User: The target is a bacterial HicB family antitoxin from a type II toxin-antitoxin system.

Target sequence: MERIEIELLAPTVIRMPGRRFPGVVVQGDSLSIIRSEVAEVTTLCAQGEVGEALESAQYLLAKLDEILGYYEDVLAGHGIDRPY

Starting antibody Fv: VH: QVQLVESGGGVVRPGRSLRLSCAASGFTFRHRGMNWVRQAPGKGLEWVAYILPHGVGQYYRDSVKGRFTISRDDSKNTLYLQMNSLRTEDTAVYYCARSPEESFTRGGLLMYMDVWGLGTTVTVSS VL: DIVMTQSPLSLSVTPGEPASISCRSSQSVNFLGLINKLDWYLQKPGHSPQLLIYLASNRFSGVPDRFSGSGSGTEYTLKISRVEAEDVGVYYCMQSLEFPLTFGQGTKLEIK

Computed backbone of the complex, before any changes:
């Protein structure tokens, strides 16, 4: 029964009612992939594969940077200051 | 340098099984969703199945559900299609095809196929 | 399932002349009104398919700029500004909005 209005600024960037800053929507299958990237890093660390663990962690960091970069571009396009 | 090579095709009778393989090289295989697409003789393209990066999920066309299983071994950079209970309508060239790396900002999976293998032929006949 | 219908199914073009192929979907393949999940492939004779255009209008790396894609919602067009001999083959559109992924029936392009 509960319906709320959200502000759609871009694909995956929305502002929930009552929130000052927009949020990012992550689809469930995308979230599962992110989890698997983190699990890979932890497995490699447990195996003593430090170089491979670092490369895997750097890949994940690059993907998070892509998400934040897109978010920042969308906010700038709407005249909204970054919350960080 | 990026390459996909299929194998495991052959001639079999209806009701039998085959396992197709696709060897990948030149890219980080585990980060890519992978597809099987088939083409019956003289016909168009038909998508068969998809497996997510890291193998966290799979999807199938209805006509193969319960008979075909897509899988991957990321340690061997290899995609598989186990085809059970084969029928004459499964006769086709089978291609493996690579989808892009996940883009978390485009509202879901990117499913276009940017690299294709050469195909392997499966013939199901009496 | 989303049905993809291509027109024409066969096209004969004089070299150097333009060509246009349309693709219509049985329902919108536009995600959230923002992203057109429609892709174009070429299968040259004796070869496997290759990607030409992704997400309606983006030219894939290495694809000549004489190829362009446009459209939205249920209607999409692939254009070749000047057809060359190497463009011969079968062109397929594919929707990538939802599973199962579905292709059009193909458009065979030939040189007069």
């Amino acid at each position: 029964m509960e319906r709320i209005e959200i502000e759609l600024l871009a694909p995956t960037v929305i502002r929930m009612p009552g929130r000052r800053f927009p949020g990012v929507v992550v689809q469930g299958d995308s979230l599962s992939i992110i989890r698997s990237e983190v699990a890979e890093v932890t497995t490699l660390c447990a195996q003593g594969e430090v170089g491979e663990a670092l490369e895997s962690a750097q890949y994940l960091l690059a993907k998070l940077d892509e998400i934040l970069g897109y978010y920042e571009d969308v906010l700038a396009g709407h005249g909204i200051d970054r919350p960080y | 340098q990026v390459q996909l090579v299929e194998s495991g095709g052959g001639v079999v009778r209806p009701g039998r099984s085959l396992r197709l393989s696709c060897a990948a090289s030149g890219f980080t295989f585990r980060h890519r969703g992978m597809n099987w697409v088939r083409q019956a003789p003289g016909k168009g393209l038909e998508w068969v199945a998809y497996i997510l990066p890291h193998g966290v999920g799979q999807y199938y066309r209805d006509s193969v559900k319960g008979r075909f299983t897509i899988s991957r071994d990321d340690s061997k950079n290899t995609l598989y299609l186990q085809m059970n209970s084969l029928r004459t309508e499964d006769t086709a060239v089978y291609y493996c095809a690579r989808s892009p790396e996940e883009s978390f900002t485009r509202g879901g999976l990117l499913m276009y196929m940017d690299v294709w293998g050469l195909g392997t032929t499966v013939t199901v006949s009496s | 399932d989303i049905v993809m219908t291509q027109s024409p199914l066969s096209l004969s073009v004089t070299p150097g002349e333009p060509a246009s192929i349309s693709c219509r979907s049985s329902q919108s393949v536009n995600f959230l009104g923002l992203i057109n999940k429609l892709d174009w492939y070429l299968q040259k004779p004796g070869h496997s398919p290759q990607l030409l255009i992704y997400l309606a209008s983006n030219r894939f790396s290495g694809v000549p700029d004489r190829f362009s894609g446009s459209g939205s919602g249920t209607e999409y067009t692939l254009k070749i500004s000047r057809v060359e001999a190497e463009d011969v083959g079968v062109y397929y559109c594919m929707q990538s909005l939802e599973f199962p992924l579905t292709f059009g029936q193909g458009t065979k392009l030939e040189i007069k």

Expert: All structures and binding effects here come from computed models of the complex, not from measurements.

User: Numbering each chain sequentially, heavy T105 in CDR-H3 rests against target Y70. What does T105R do?

Expert: This edit is computed to be strongly favorable, and the mutant becomes the current lead. Arginine keeps the Y70 contact and adds a salt bridge to target D73. Nearby, heavy F104 shifts and gains a backbone hydrogen bond to target T12, while heavy E102 forms a salt bridge with target K63. Both the charge pairing and the resettled loop probably contribute.

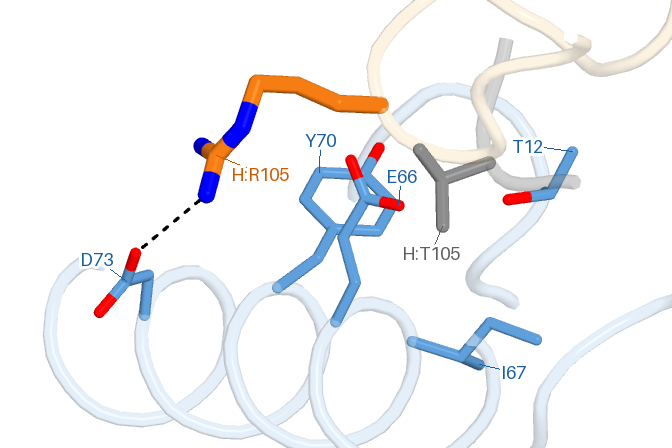
Heavy T105R is shown with the old side chain in gray, the new one in orange, and target residues including Y70 and D73 in blue. Only one of the repeated predictions is pictured each time, with dashes for its possible hydrogen bonds; some don't hold up in repeat predictions, and the text doesn't count them.

User: What about heavy F104R, R105L and L109V together? F104 contacts target T12, V24, V26, I67 and Y70, R105 meets Y70 and D73, and L109 grazes D29 and I33.

Expert: The combination is computed to be strongly unfavorable, and the model cannot place the antibody reliably. Putting a charge in a hydrophobic patch while removing a salt bridge is a plausible cause, but no single edit can be blamed.

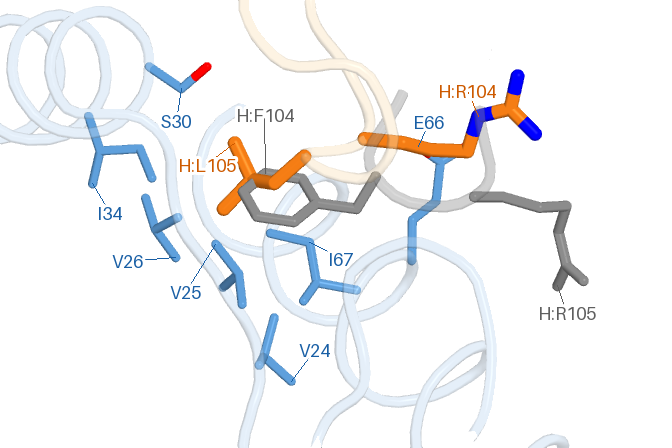
Heavy F104R and R105L are shown with target residues including V24, V26 and I67.

User: Suppose heavy F104, on that patch around target V24 and V26, changes alone through F104Y.

Expert: That is also computed to be strongly unfavorable. Tyrosine leaves the valines to lie against target S30 and I67, with a backbone hydrogen bond to E66 instead of T12. The patch may have no room or polar partner for the added hydroxyl.

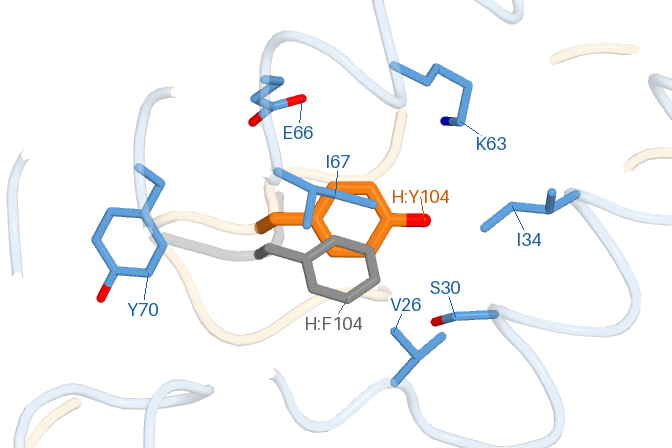
Heavy F104Y appears near target S30, E66 and I67.

User: How do heavy H54Y, heavy R106Y and light I35V fare together? H54 touches target S36 and hydrogen-bonds to E37, R106 has no consistent partner, and I35 sits against target P11.

Expert: The trio is computed to be favorable, and all three edits pass into the current lead. Heavy Y54 loses the hydrogen bond but spans target I33, S36 and E37. Heavy Y106 and light V35 brush target P11, which light L32 now also contacts. Broader coverage of the helix may help, although the edits' contributions cannot be separated.

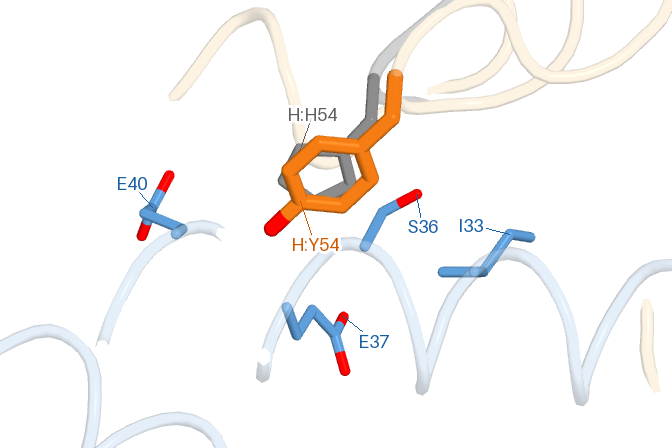
Heavy H54Y is drawn beside target I33, S36, E37 and E40.

User: Light L34 in CDR-L1 lies against target L8, A10 and P11. What happens with L34F?

Expert: The computed effect is about neutral, so leucine stays. Phenylalanine keeps those contacts and adds target L9, but light L32 loses target L8. The gain and loss may cancel.

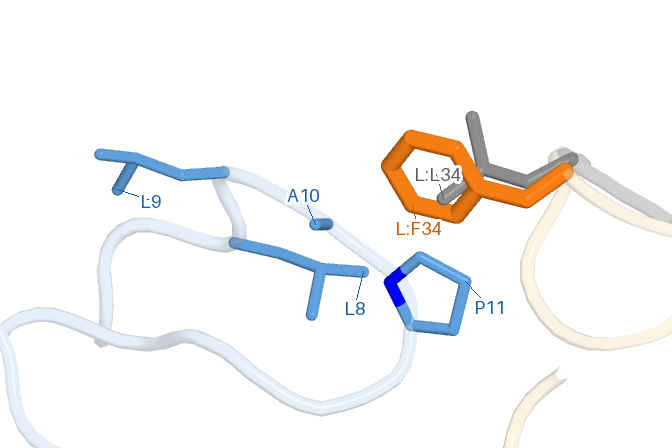
Light L34F is shown alongside target L8, L9, A10 and P11.

User: Heavy Y106 only skims target P11. Does Y106I matter?

Expert: It is computed to be unfavorable. Isoleucine finds no lasting contact, heavy E102 loses its packing against target K63, and light L32 and L34 lose target L8. This suggests that tyrosine helps position the surrounding loops.

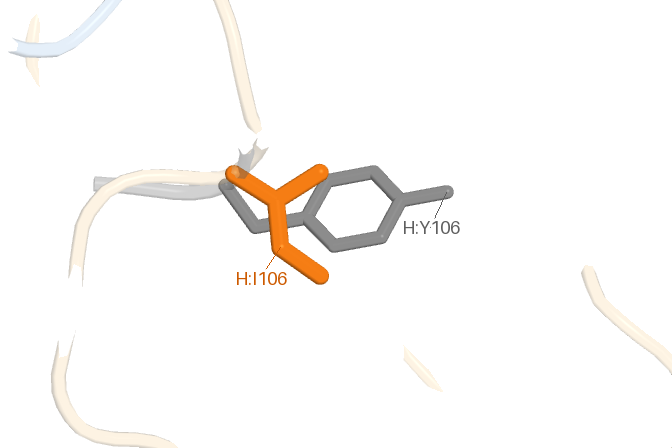
Heavy Y106I is shown with no target residue close enough to draw.

User: What about heavy L52I, Y54S and G108H? L52 rests on target D29, Y54 covers I33, S36 and E37, and G108 just reaches T12.

Expert: Together they are computed to be strongly unfavorable, with no dependable binding pose. Serine may give up helix coverage, and histidine may crowd a turn suited to glycine, but there are no reliable contacts to check either idea.

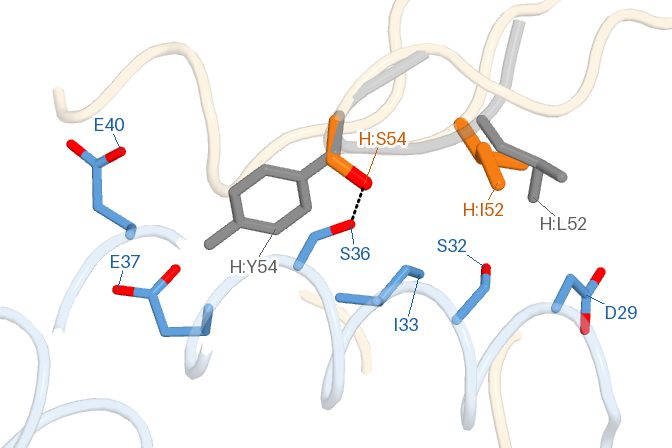
Heavy Y54S and L52I appear with target residues including D29, I33, S36 and E37.

User: In the current lead, heavy R105 leans on target Y70. How does R105Y compare?

Expert: Tyrosine is computed to be unfavorable here. It still meets target Y70, as heavy F104 now does too, so packing does not explain the loss. A positive charge near target D73 may be useful even though the current lead lacks a steady salt bridge there.

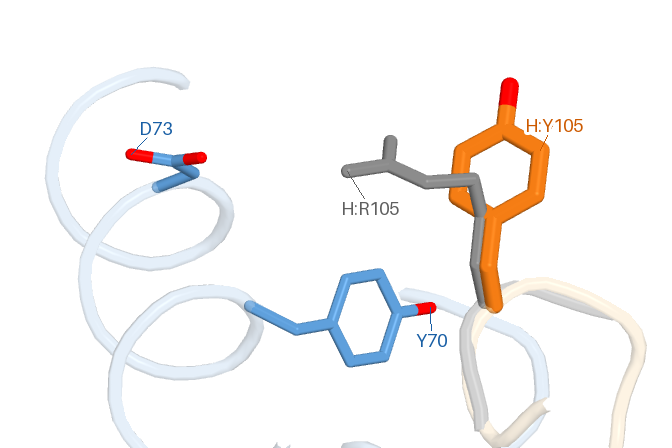
Heavy R105Y is drawn with target Y70 and D73.

User: And heavy F104T? The phenylalanine touches target T12, V24, V26 and I67, with a backbone hydrogen bond to T12.

Expert: This mutant is computed to be unfavorable. Threonine retains the hydrogen bond and contacts target T12 and Y70, but loses V24, V26 and I67. It is probably too small to fill the hydrophobic patch.

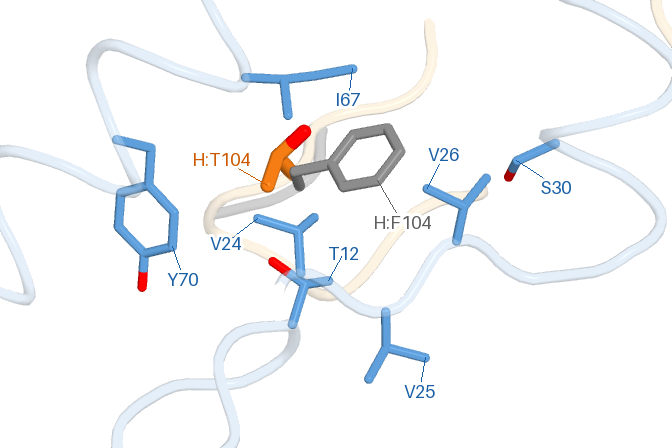
Heavy F104T is shown among target T12, V24, V26, I67 and Y70.

User: Heavy G107 has only glancing contact with target P11 and T12. What does G107Q do?

Expert: The computed result is strongly unfavorable. Glutamine contacts target T12 and V26 and hydrogen-bonds to the backbone of V25 and Q27. However, heavy F104 loses its backbone bond to target T12, and heavy L52 leaves target D29. Making room for the side chain likely displaces the loop, costing more than the new bonds supply.

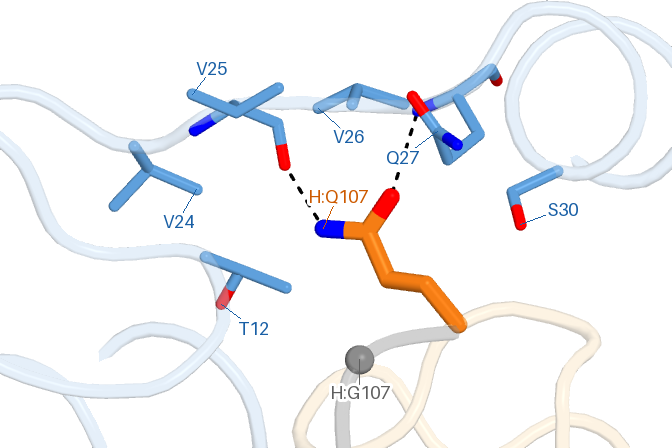
Heavy G107Q is shown near target T12, V25, V26 and Q27, with the old binder laid onto the new pose.

User: Light F31 grazes target P11. What about F31Y?

Expert: The edit is computed to be favorable and joins the current lead. Tyrosine lightly touches both target P11 and Q27. Its hydroxyl may suit this partly polar edge, though no new hydrogen bond appears and such faint contacts explain little.

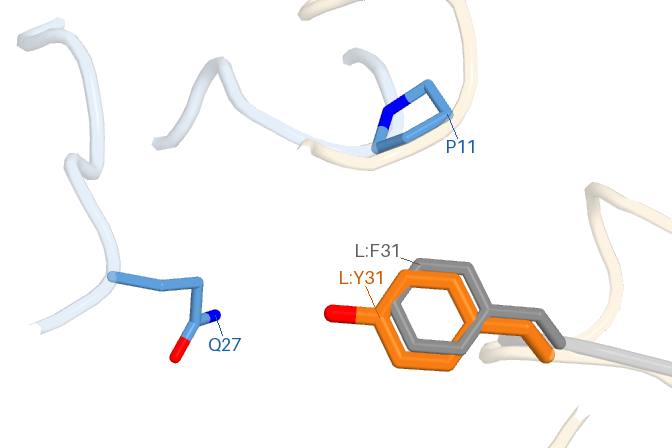
Light F31Y appears beside target P11 and Q27.

User: How does heavy F104L fare where phenylalanine meets target T12, V24, V26 and I67?

Expert: Leucine is computed to be unfavorable. It holds target T12 and I67, including the backbone bond, but misses both valines. Hydrophobicity alone seems insufficient without the reach of the flat ring.

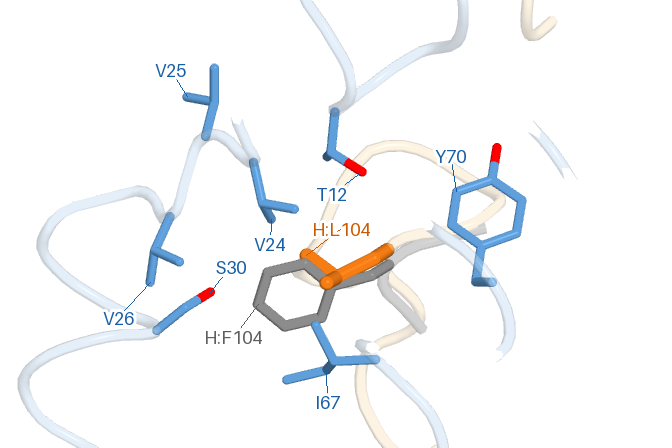
Heavy F104L is drawn with target residues including T12, V24, V26 and I67.

User: Heavy L52 in CDR-H2 sits against target D29. What is the effect of L52R?

Expert: It is computed to be unfavorable. Arginine forms a salt bridge with target D29, and heavy R105 regains one with D73, but packing is lost between heavy E102 and target K63 and between light L32 and target P11. The longer side chain may pair its charge at the expense of the wider fit.

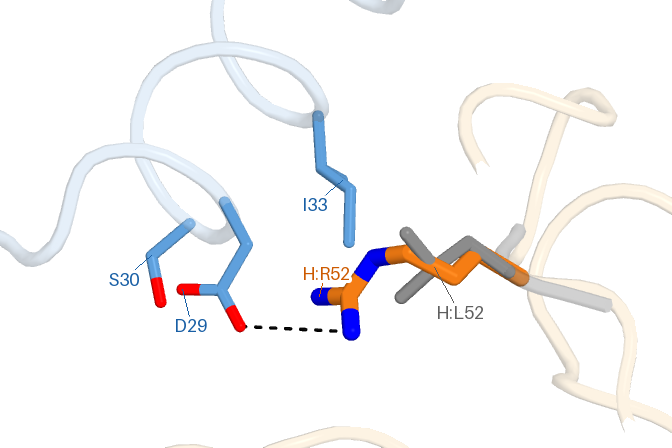
Heavy L52R is shown next to target D29, S30 and I33.

User: Light L32 contacts target L8 and P11. What happens with L32H?

Expert: The swap is computed to be unfavorable. Histidine keeps target L8 but loses P11, which light Y31 now meets more closely. Heavy F104 also trades target V26 for Y70. A polar ring probably matches the nonpolar L8 and P11 surface less well than leucine.

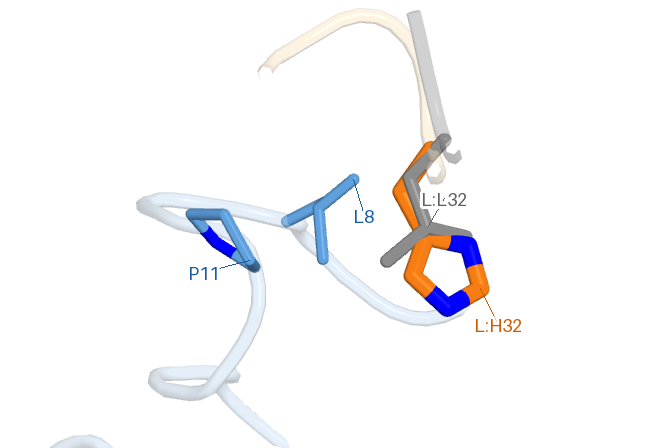
Light L32H appears with target L8 and P11.

User: Consider heavy H31R, heavy R105T and light Y31F. The histidine rests on target Y59, the arginine on Y70, and the tyrosine skims P11 and Q27.

Expert: This set is computed to be unfavorable. Heavy R31 keeps target Y59 and adds a salt bridge to E55, heavy T105 keeps Y70, and light F31 brushes only P11. Two edits undo earlier predicted gains, which likely outweighs any benefit from the bridge. The effect of heavy H31R alone remains unknown.

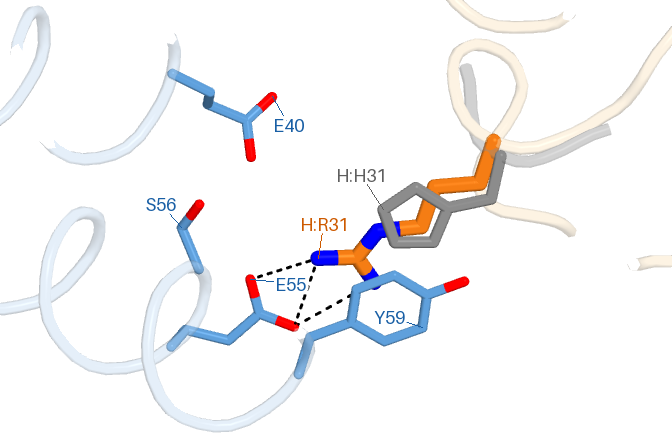
Heavy H31R is drawn near target E40, E55, S56 and Y59.

User: What about heavy Y54S, F104H and R105I? The existing residues cover the target helix at I33, S36 and E37, the patch around V24 and V26, and Y70, respectively.

Expert: The mutant is computed to be strongly unfavorable. Heavy S54 exchanges its helix packing for a hydrogen bond to target S32. Heavy H104 hydrogen-bonds to target T12 and touches I67 and Y70 but neither valine, while heavy I105 stays on Y70. New polar contacts, including salt bridges to target E37 and K63, apparently cannot replace the lost packing.

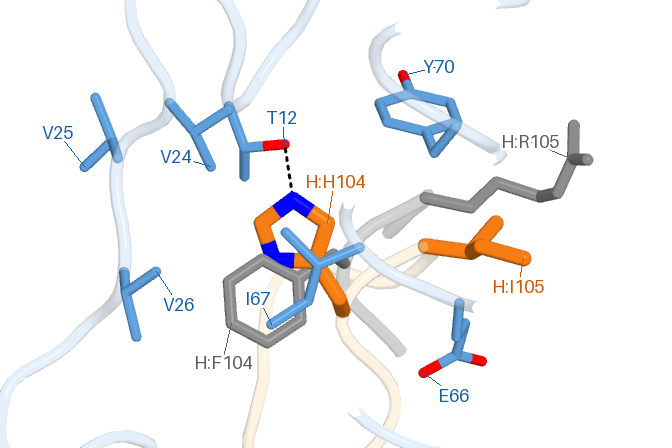
Heavy F104H and R105I are shown with target residues including T12, V24, V26, I67 and Y70.

User: How about heavy Y106F with light Y31N and L34I? Both tyrosines graze target P11, Y31 also reaches Q27, and L34 lies on L8, A10 and P11.

Expert: These edits are computed to be unfavorable as a group. Heavy F106 and light I34 keep their predecessors' contacts, while light N31 has no stable partner. Losing that ring may matter, but subtler effects of the other two edits cannot be excluded.

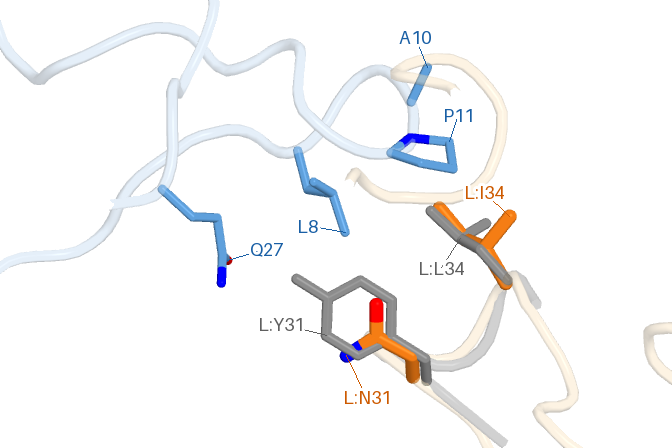
Light L34I and Y31N appear beside target L8, A10, P11 and Q27.

User: What does heavy Y106K do, given the tyrosine's faint contact with target P11?

Expert: Lysine is computed to be unfavorable and makes no persistent target contact. Heavy R105 regains its bridge to target D73, but heavy L52 loses D29, heavy E102 loses packing on K63, and heavy F104 loses its backbone bond to T12. As with isoleucine, the scattered losses suggest that tyrosine supports the loop arrangement.

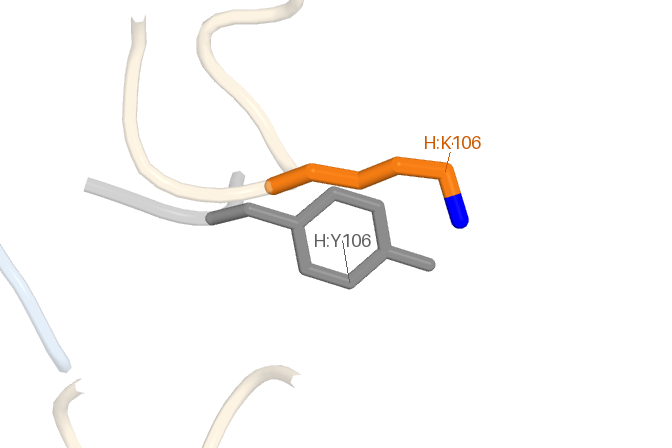
Heavy Y106K is shown without target residues, as none is near enough to draw.

User: Which design comes out best overall, and what does this target want from a binder?

Expert: The best carries heavy H54Y, T105R and R106Y with light F31Y and I35V. Relative to the start it is computed to be strongly favorable, and its interface is predicted with confidence.

Final sequence: VH: QVQLVESGGGVVRPGRSLRLSCAASGFTFRHRGMNWVRQAPGKGLEWVAYILPYGVGQYYRDSVKGRFTISRDDSKNTLYLQMNSLRTEDTAVYYCARSPEESFRYGGLLMYMDVWGLGTTVTVSS VL: DIVMTQSPLSLSVTPGEPASISCRSSQSVNYLGLVNKLDWYLQKPGHSPQLLIYLASNRFSGVPDRFSGSGSGTEYTLKISRVEAEDVGVYYCMQSLEFPLTFGQGTKLEIK

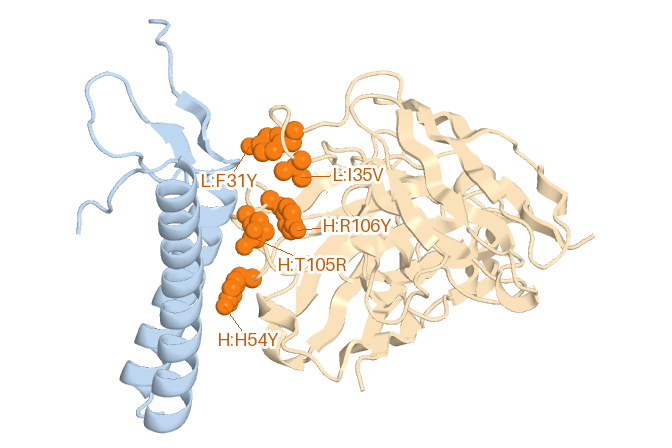
The whole final complex is shown with the target in pale blue, the binder in pale orange, and side chains that differ from the start as orange spheres.

In CDR-H3, the predictions favor phenylalanine at heavy 104 against target T12, V24, V26 and I67, and arginine at heavy 105 against Y70 and near D73. They favor tyrosine at heavy 106 and glycine at heavy 107, probably for loop shape. Heavy E101 and E102, never varied, supply polar contacts to target Y59, S30 and K63.

Along the target helix from D29 to E40, the preferred design uses leucine at heavy 52 and tyrosine at heavy 54, though that tyrosine's effect is never isolated, while heavy R30 pairs with target E40. Around target L8, A10 and P11, the predictions favor hydrophobic side chains at light 32 and 34, with leucine or phenylalanine serving at 34, and tyrosine at light 31 on the edge.

They disfavor smaller or more polar residues at heavy 104, even tyrosine, as well as added bulk at heavy 107 and loss of the ring at heavy 106. They also disfavor new salt bridges or hydrogen bonds that come at the cost of existing packing.